# Designing a minibinder for the Kitasatospora tail terminator

The target is the tail terminator from Kitasatospora.

Target sequence: MTEPALLPDVEEVFTQWLTAQSALSGVIVCTSLPITYDGSQRVVRLDRIGGAADYLMRIDRPRLDVDCWGPSKAAASDLTALVRRLLLVDLIQGANLSQWSCSISDVREDVGPQYLDEPDYPPAGRYLMQITAVVHSA

Starting binder: GDYFSEEERAEMRNLLYYIYDFLIEAYKRYRYYYYDGDDDGWDDYDDEDYRRRRREFDDFQRDIRRFFRRLMEFLGL

Predicted starting complex, target first:
């Protein structure tokens, strides 16, 4: 019996693509906040919170939380604006995802950036946004 | 009296990092499997349930991270 085709690991695809962007040089891009996080770093975390695959498991519509931390509210806000452009504009406009055998046809912003407290690491700042992507397996 | 080389300390840190990452990813996978069948379209989800689940994930990650940091301090890593 031939094994069924697998949809890509969206958290892996998105984090690896973001990590490769020169605009995010020096930023930690991850799926979980690093054990070494101490509030001084710029961090982007992607967490799949839902979404369903459809059409013979060839299309995935993940909904993702995207959190951006910075060592200050201003730094977190600047990082958020950068990540927001990368995901809503650059990713759709011809990102090469062939190494993961997938393509992305759309990214929708479900919730724009909102500030969240980071009580364990003042004065660090954190912004949360939510997106939904349409991912096609090759 | 330091009986561990820097290389040995690095190996122990990497093991703890691996276990930490494994626990967080296992939590995310369990959460995804448990709730994915109920999330039959994000248009129908309950905002309060989502916010609770988000806080639960943040609390879990924070608690596990605190635990591992304290463990590393205890071990001199």
């Amino acid at each position: 019996m031939t094994e069924p085709a697998l949809l890509p690991d969206v958290e892996e695809v998105f984090t690896q693509w973001l990590t490769a962007q020169s605009a995010l040089s020096g930023v930690i891009v991850c799926t979980s906040l690093p054990i070494t996080y101490d509030g001084s770093q710029r961090v982007v975390r992607l967490d799949r919170i839902g979404g369903a695959a459809d059409y013979l498991m060839r299309i995935d519509r993940p909904r993702l939380d995207v959190d951006c931390w910075g060592p200050s509210k201003a730094a977190a806000s600047d990082l958020t604006a950068l990540v927001r452009r990368l995901l809503l504009v650059d990713l759709i406009q011809g990102a090469n995802l062939s190494q993961w055998s997938c393509s992305i046809s759309d990214v929708r912003e479900d919730v724009g950036p909102q500030y969240l407290d980071e009580p364990d690491y003042p004065p660090a700042g954190r912004y949360l946004m939510q997106i939904t992507a349409v991912v096609h397996s090759a | 009296g330091d009986y561990f080389s820097e290389e040995e300390r690095a190996e122990m840190r990497n093991l703890l990092y691996y276990i930490y990452d494994f626990l967080i990813e296992a939590y995310k996978r369990y959460r995804y499997y448990y709730y994915d069948g109920d999330d039959d379209g994000w248009d129908d989800y309950d905002d309060e349930d989502y916010r609770r689940r988000r806080r639960e994930f943040d609390d879990f990650q924070r608690d596990i991270r605190r635990f591992f940091r304290r463990l590393m301090e205890f071990l001199g890593l």

All structures and binding effects described here are computed predictions, not measurements.

## Round 1

The binder receives Phe68→Glu, Arg69→Met and Met72→Trp in helix 2. Phe68 rests against target Ile35, Arg69 grazes Ile35 and Tyr37, and Met72 grazes Ile35. Predicted binding is greatly weakened relative to the starting design, which remains the template for further substitutions. No reliable pose emerges. Charge beside the greasy Ile35 may be costly, though any of the three could be responsible.

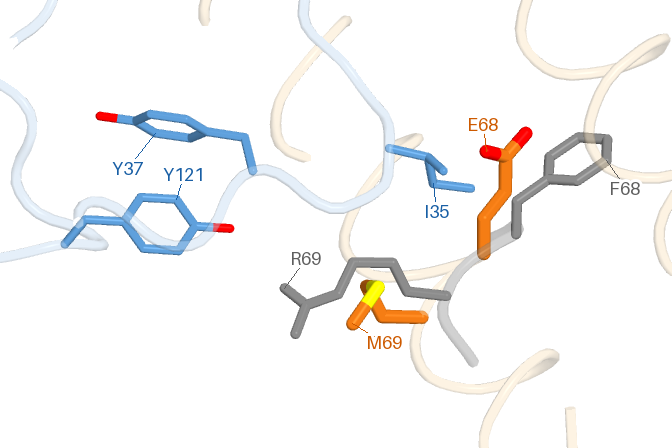
Arg69→Met and Phe68→Glu near target Ile35, Tyr37 and Tyr121, with old side chains gray, new ones orange and target residues blue. Each close-up shows one of several predicted models, with close polar atoms joined by dashes; a bond that most other predictions lack is treated as absent in the text.

## Round 2

Gln61→Glu alters a helix 2 residue that lies against target Ser32 and Leu33 and hydrogen-bonds to the Leu33 backbone. It would seem that this leaves predicted affinity higher, and Glu61 enters the template. Nearly identical in shape, glutamate keeps those contacts and adds a salt bridge to target Arg45, the likely source of the gain.

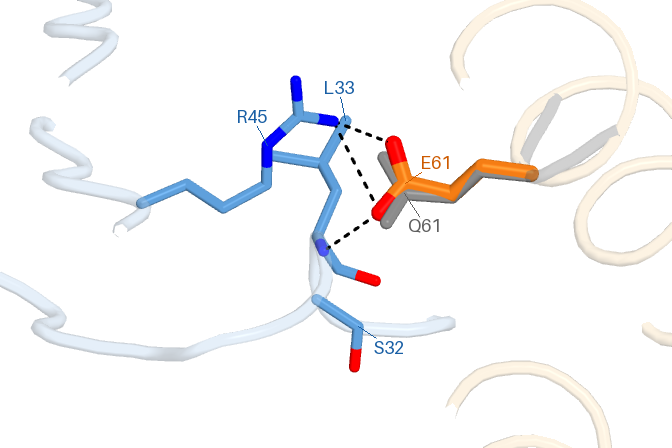
Gln61→Glu beside target Ser32, Leu33 and Arg45.

## Round 3

Tyr17→Trp accompanies Arg65→Gln. Tyr17, in helix 1, leans on target Ile35 and Thr36, while Arg65, in helix 2, touches Ile35 and hydrogen-bonds to Tyr121. With these substitutions, the modelled complex seems far more loosely bound, so the template stands. The binder cannot be placed confidently. Tryptophan may crowd the target loop, or glutamine may fall short of Tyr121.

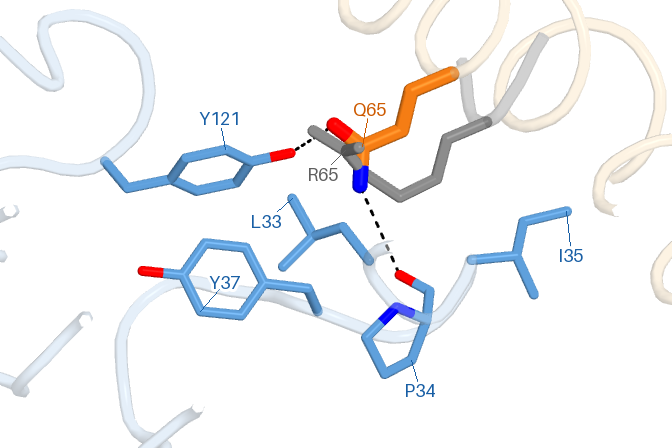
Arg65→Gln near target Leu33, Pro34, Ile35, Tyr37 and Tyr121.

## Round 4

Tyr17→Trp now joins Lys28→Glu and Glu61→Asp. Lys28, in helix 1, forms salt bridges with target Glu11 and Asp47 and hydrogen-bonds to the Thr31 and Leu46 backbones. Tyr17 touches target Ile35 and Thr36, and Glu61 bridges to Arg45. Following these substitutions, the complex shows severely impaired predicted binding, and none is kept. The pose is again uncertain. Placing an acid between two target acids is a plausible cause, though the bulkier Trp17 and shorter Asp61 are also suspects.

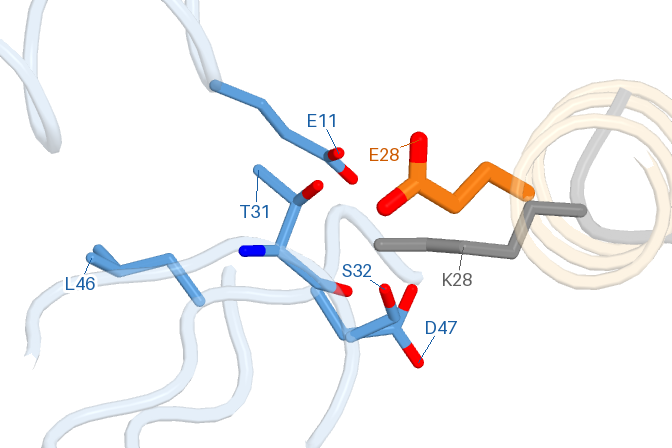
Lys28→Glu, overlaid on the earlier pose, near target Glu11, Thr31, Ser32, Leu46 and Asp47.

## Round 5

Tyr17→Gln and Tyr32→Arg replace helix 1 rings that contact target Ile35 and Thr36, and target Arg48, respectively. In terms of predicted binding, the pair is an improvement over the template, and both carry forward. Gln17 still touches Ile35, and Arg32 lies against Arg48 despite their like charges. Binder Lys28 now packs against target Glu11 instead of Asp47, and binder Arg65 reaches target Leu33. These contacts do not clearly explain the gain.

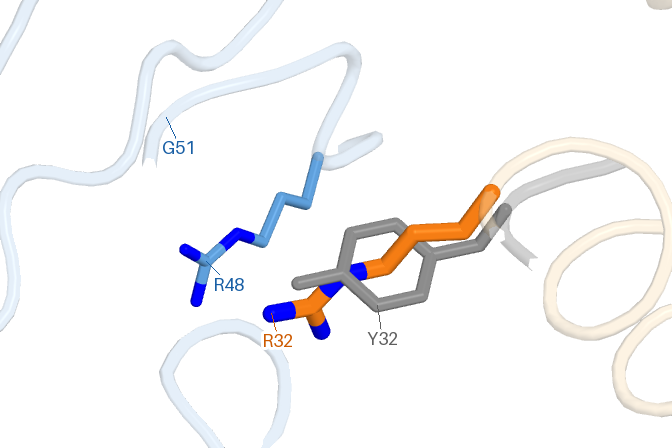
Tyr32→Arg near target Arg48 and Gly51.

## Round 6

The substitutions are Tyr20→Leu, Trp42→Lys and Asp58→Gly. Tyr20, in helix 1, touches target Ile35 and hydrogen-bonds to the Leu33 backbone. Trp42, in the binder's loop, rests on target Arg108, Asp110 and Thr132. Asp58, in helix 2, pairs with target Arg45 and Arg126. Think of this set as a large downgrade to predicted binding, with the template unchanged. The pose shifts, Leu20 keeps only Ile35, and Lys42 and Gly58 make no lasting contact. Lost polar bonds probably matter, and glycine may also loosen the helix.

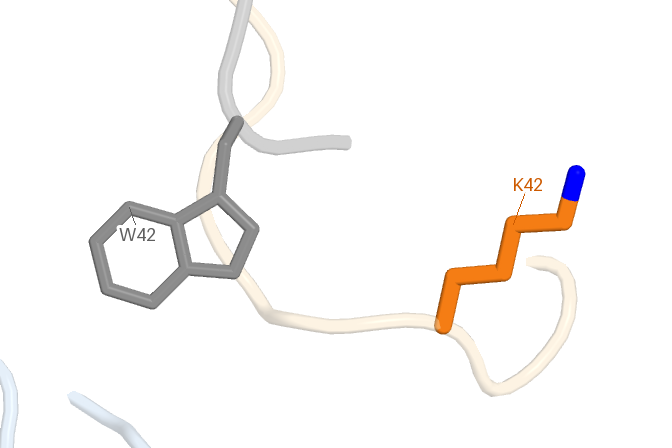
Trp42→Lys, with the old binder overlaid on the new pose and no target residue close enough to draw.

## Round 7

Arg31→Met comes with Asp43→Asn and Arg66→Asn. Arg31, in helix 1, pairs with target Asp47 and hydrogen-bonds to the Arg48 backbone. Loop residue Asp43 has no stable partner, and Arg66, in helix 2, pairs with target Asp120. The computed verdict is much weaker binding than the template's, so all are dropped. Met31 loses contact, while Asn43 and Asn66 merely brush target Arg63 and Tyr121, respectively. Methionine cannot reproduce arginine's polar bonds, a likely but unisolated cause.

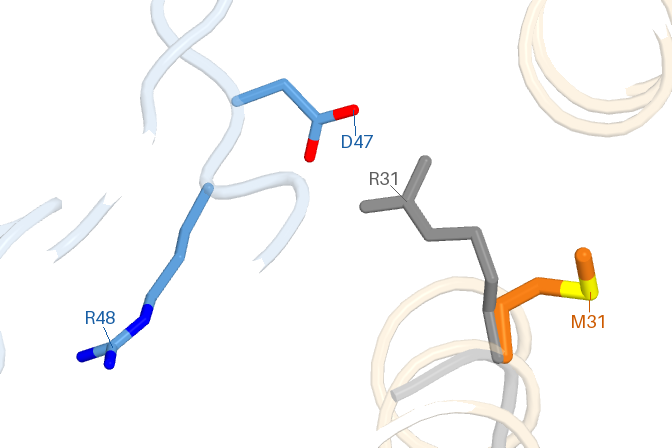
Arg31→Met beside target Asp47 and Arg48.

## Round 8

Asp39→Gly and Trp42→Tyr both fall in the binder's loop. Asp39 has no persistent contact, whereas Trp42 touches target Arg108, Asp110 and Thr132. It would seem that the pair leaves predicted affinity about where it was, and the template stays. Neither new residue holds on to the target, suggesting that these Trp42 contacts contribute little.

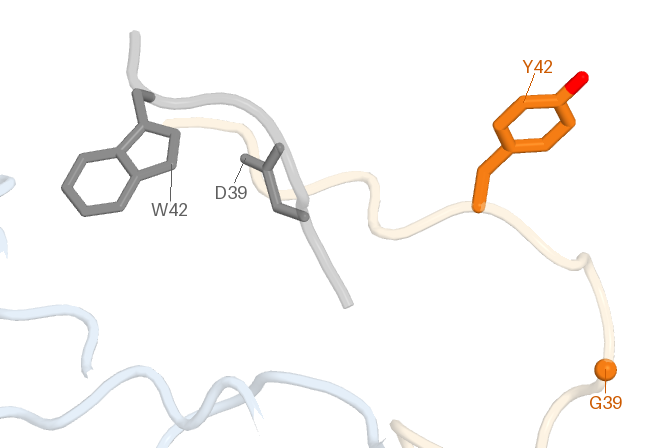
Trp42→Tyr and Asp39→Gly, with the old binder overlaid on the new pose and no target residue within drawing range.

## Round 9

Tyr50→Gln and Phe57→Pro replace rings in helix 2. Tyr50 sits against target Ile49, Asp65 and Gln130, hydrogen-bonding to Asp65, while Phe57 covers target Arg45 and Asp47. With this pair, the modelled complex seems far more loosely bound, and neither is retained. No dependable pose is found. Flat rings probably suit these target strands, and proline, lacking a backbone amide hydrogen, may also disrupt the helix.

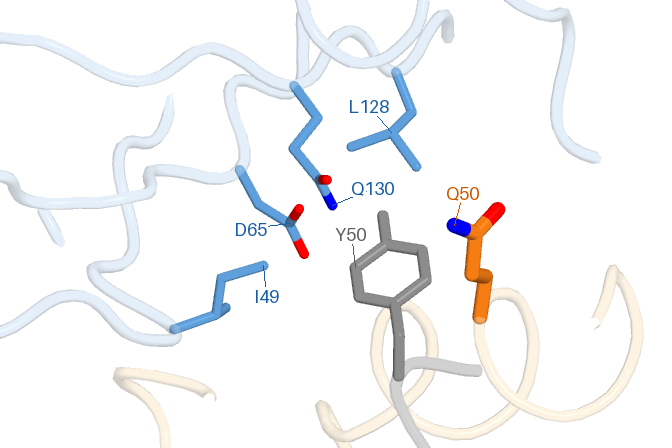
Tyr50→Gln, overlaid on the earlier pose, near target Ile49, Asp65, Leu128 and Gln130.

## Round 10

Ile24→Val is combined with Glu61→Lys. Ile24, in helix 1, touches target Ser32, and Glu61 contacts Ser32 and Leu33 while pairing with Arg45. Following these substitutions, the complex shows sharply impaired predicted binding, leaving the template in place. The pose moves and the shorter Val24 loses Ser32. Lys61 finds target Asp47 but gives up the Leu33 hydrogen bond and brings positive charge beside Arg45. That reversal fits the lesson of round 2, although valine may contribute.

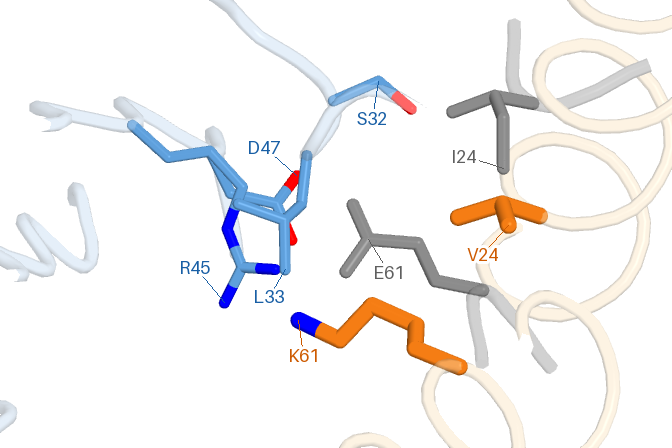
Glu61→Lys and Ile24→Val near target Ser32, Leu33, Arg45 and Asp47.

## Round 11

Tyr20→Lys is paired with Arg54→Lys. Tyr20 contacts target Ile35 and the Leu33 backbone, while Arg54, in helix 2, lies on target Leu116 and Leu128. In terms of predicted binding, this is a step up, and both lysines join the template. Lys20 preserves tyrosine's contacts and adds a hydrogen bond to target Ser32. Lys54 keeps Leu128 and forms salt bridges with target Asp65 and Asp67, despite nearby Arg45 and Arg126. Binder Gln17 and Asp21 gain hydrogen bonds to the target's Ile35 backbone and Ser32, respectively. Either lysine could help, each offering a carbon chain for packing and a charged tip.

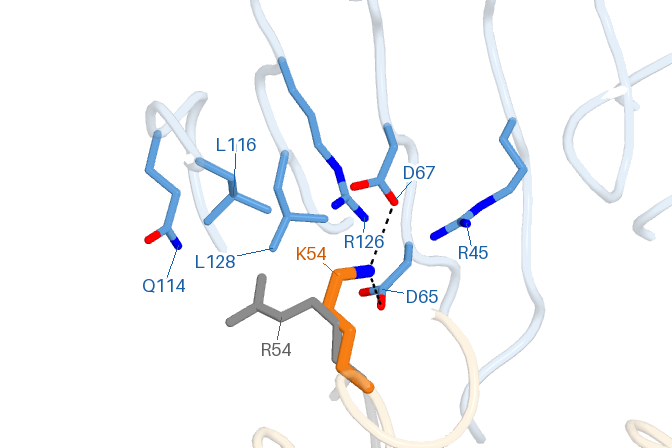
Arg54→Lys among target Arg45, Asp65, Asp67, Gln114, Leu116, Arg126 and Leu128.

## Round 12

The substitutions are Glu25→Lys, Asp46→Ser and Arg66→Lys. Glu25, in helix 1, sits near target Asp9 and Glu11. Loop residue Asp46 has no regular partner, and Arg66 pairs with target Asp120. Think of the set as an upgrade to predicted binding, with all three carried forward. Lys25 bridges to Asp9, while Ser46 and Lys66 make no sustained contact. Binder Trp42, Asp43 and Tyr45 gain contacts around target Ile49 and Gly51. Turning repulsion into attraction at position 25 is an appealing explanation, but the loop's new contacts may help too.

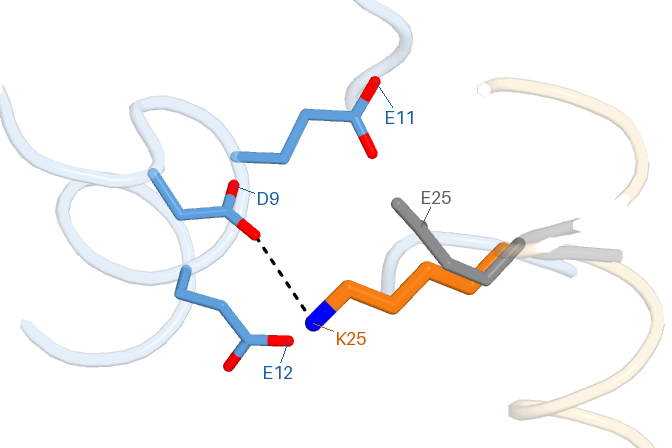
Glu25→Lys near target Asp9, Glu11 and Glu12.

## Round 13

Lys20→Val and Arg65→Val shorten residues flanking target Ile35. Both touch it, with Lys20 also hydrogen-bonding to target Ser32 and the Leu33 backbone, and Arg65 contacting Leu33 and Pro34 and hydrogen-bonding to Tyr121. Predicted binding is weakened relative to the template, which is retained. Each valine keeps only Ile35, and new salt bridges from binder Arg62 to target Glu118 and Asp120 apparently do not compensate. This target loop seems to favor long side chains with polar tips.

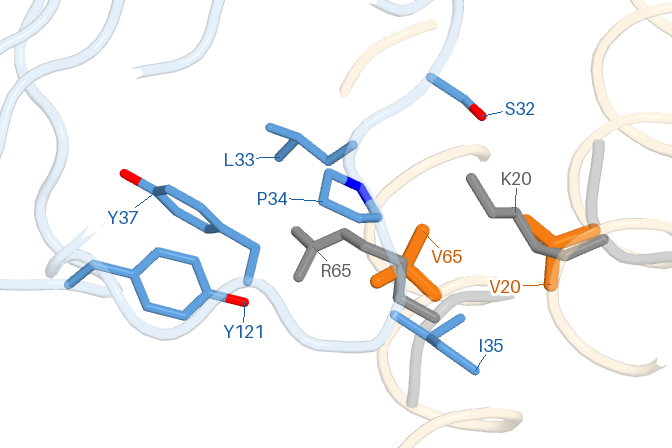
Arg65→Val and Lys20→Val around target Ser32, Leu33, Pro34, Ile35, Tyr37 and Tyr121.

## Round 14

Arg31→Ala, Tyr45→Leu and Met72→Phe come together. Arg31 engages target Asp47 and the Arg48 backbone, loop residue Tyr45 hydrogen-bonds to the target's Ile49 backbone, and Met72 touches target Ile35. It would seem that these leave predicted affinity much lower, so the template holds. Phe72 extends its packing to target Thr36, but Ala31 and Leu45 lose contact. As in round 7, binder Lys28 also loses its bond to the target's Leu46 backbone. The repetition points toward Arg31, without isolating it.

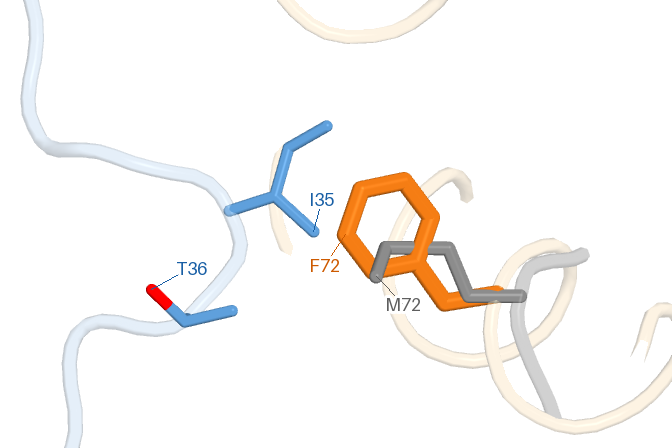
Met72→Phe beside target Ile35 and Thr36.

## Round 15

Gly1→Ser and Asp39→Gly alter the binder's N-terminus and loop, where neither original residue has a lasting target contact. With these substitutions, the modelled complex seems about as tightly bound, and the template is unchanged. Ser1 finds no stable partner and Gly39 only skims target Ala52, so both positions appear peripheral.

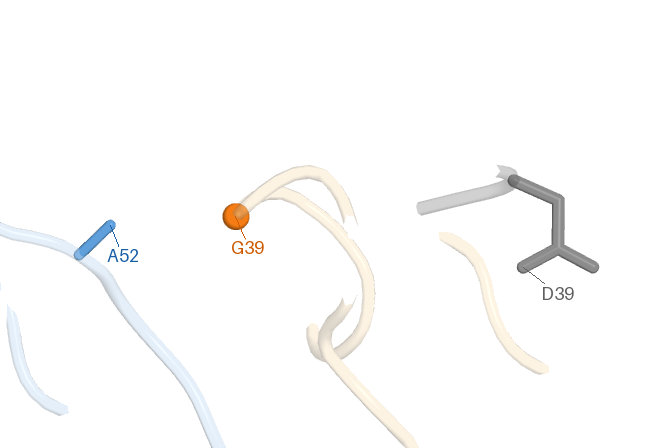
Asp39→Gly near target Ala52, with the old binder overlaid on the new pose.

## Round 16

Phe57→Asp replaces the helix 2 ring covering target Arg45 and Asp47. Following this substitution, the complex shows impaired predicted binding, and Phe57 stays. Asp57 loses the packing and places negative charge near Asp47, while binder Lys28 loses its salt bridge to target Glu11. Lost ring contact and added repulsion probably both count.

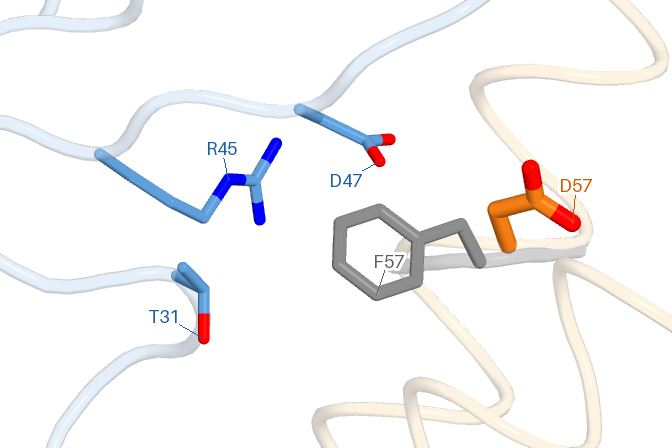
Phe57→Asp near target Thr31, Arg45 and Asp47.

## What this target wants

The best design is the round 12 template, with a confidently modelled interface and far better predicted binding than the start.

Final binder: GDYFSEEERAEMRNLLQYIKDFLIKAYKRYRRYYYDGDDDGWDDYSDEDYRRRKREFDDFERDIRKFFRRLMEFLGL

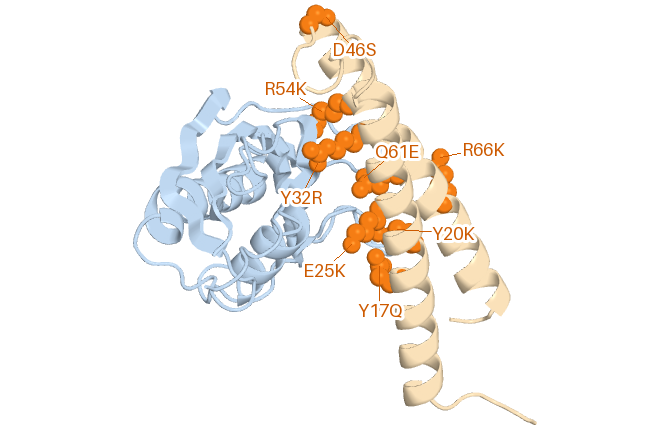
The whole final complex, with the target pale blue, the binder pale orange and side chains that differ from the start as orange spheres.

The predictions favor matching charges locally. Binder Lys25, Lys28 and Arg31 face the target's acidic Asp9, Glu11 and Asp47, and Lys54 meets target Asp65 and Asp67. Binder Asp58 pairs with target Arg45 and Arg126, and Glu61 also bridges to Arg45.

Along the target's Ser32–Tyr37 loop, they favor side chains that both pack and hydrogen-bond, as binder Gln17, Lys20 and Arg65 do, supported by nonpolar Ile24, Phe68 and Met72. Against the target's strands, they favor rings at binder positions 50 and 57. Binder positions 1 and 39 appear tolerant, and Arg66's salt bridge seems dispensable.

The predictions disfavor acids at binder positions 28 and 57, lysine at 61, removal of Arg31, purely nonpolar residues at 20 and 65, tryptophan at 17, and glycine or proline within helix 2. Only Gln61→Glu and Phe57→Asp are tested alone, so the other preferences are inferences from combined substitutions.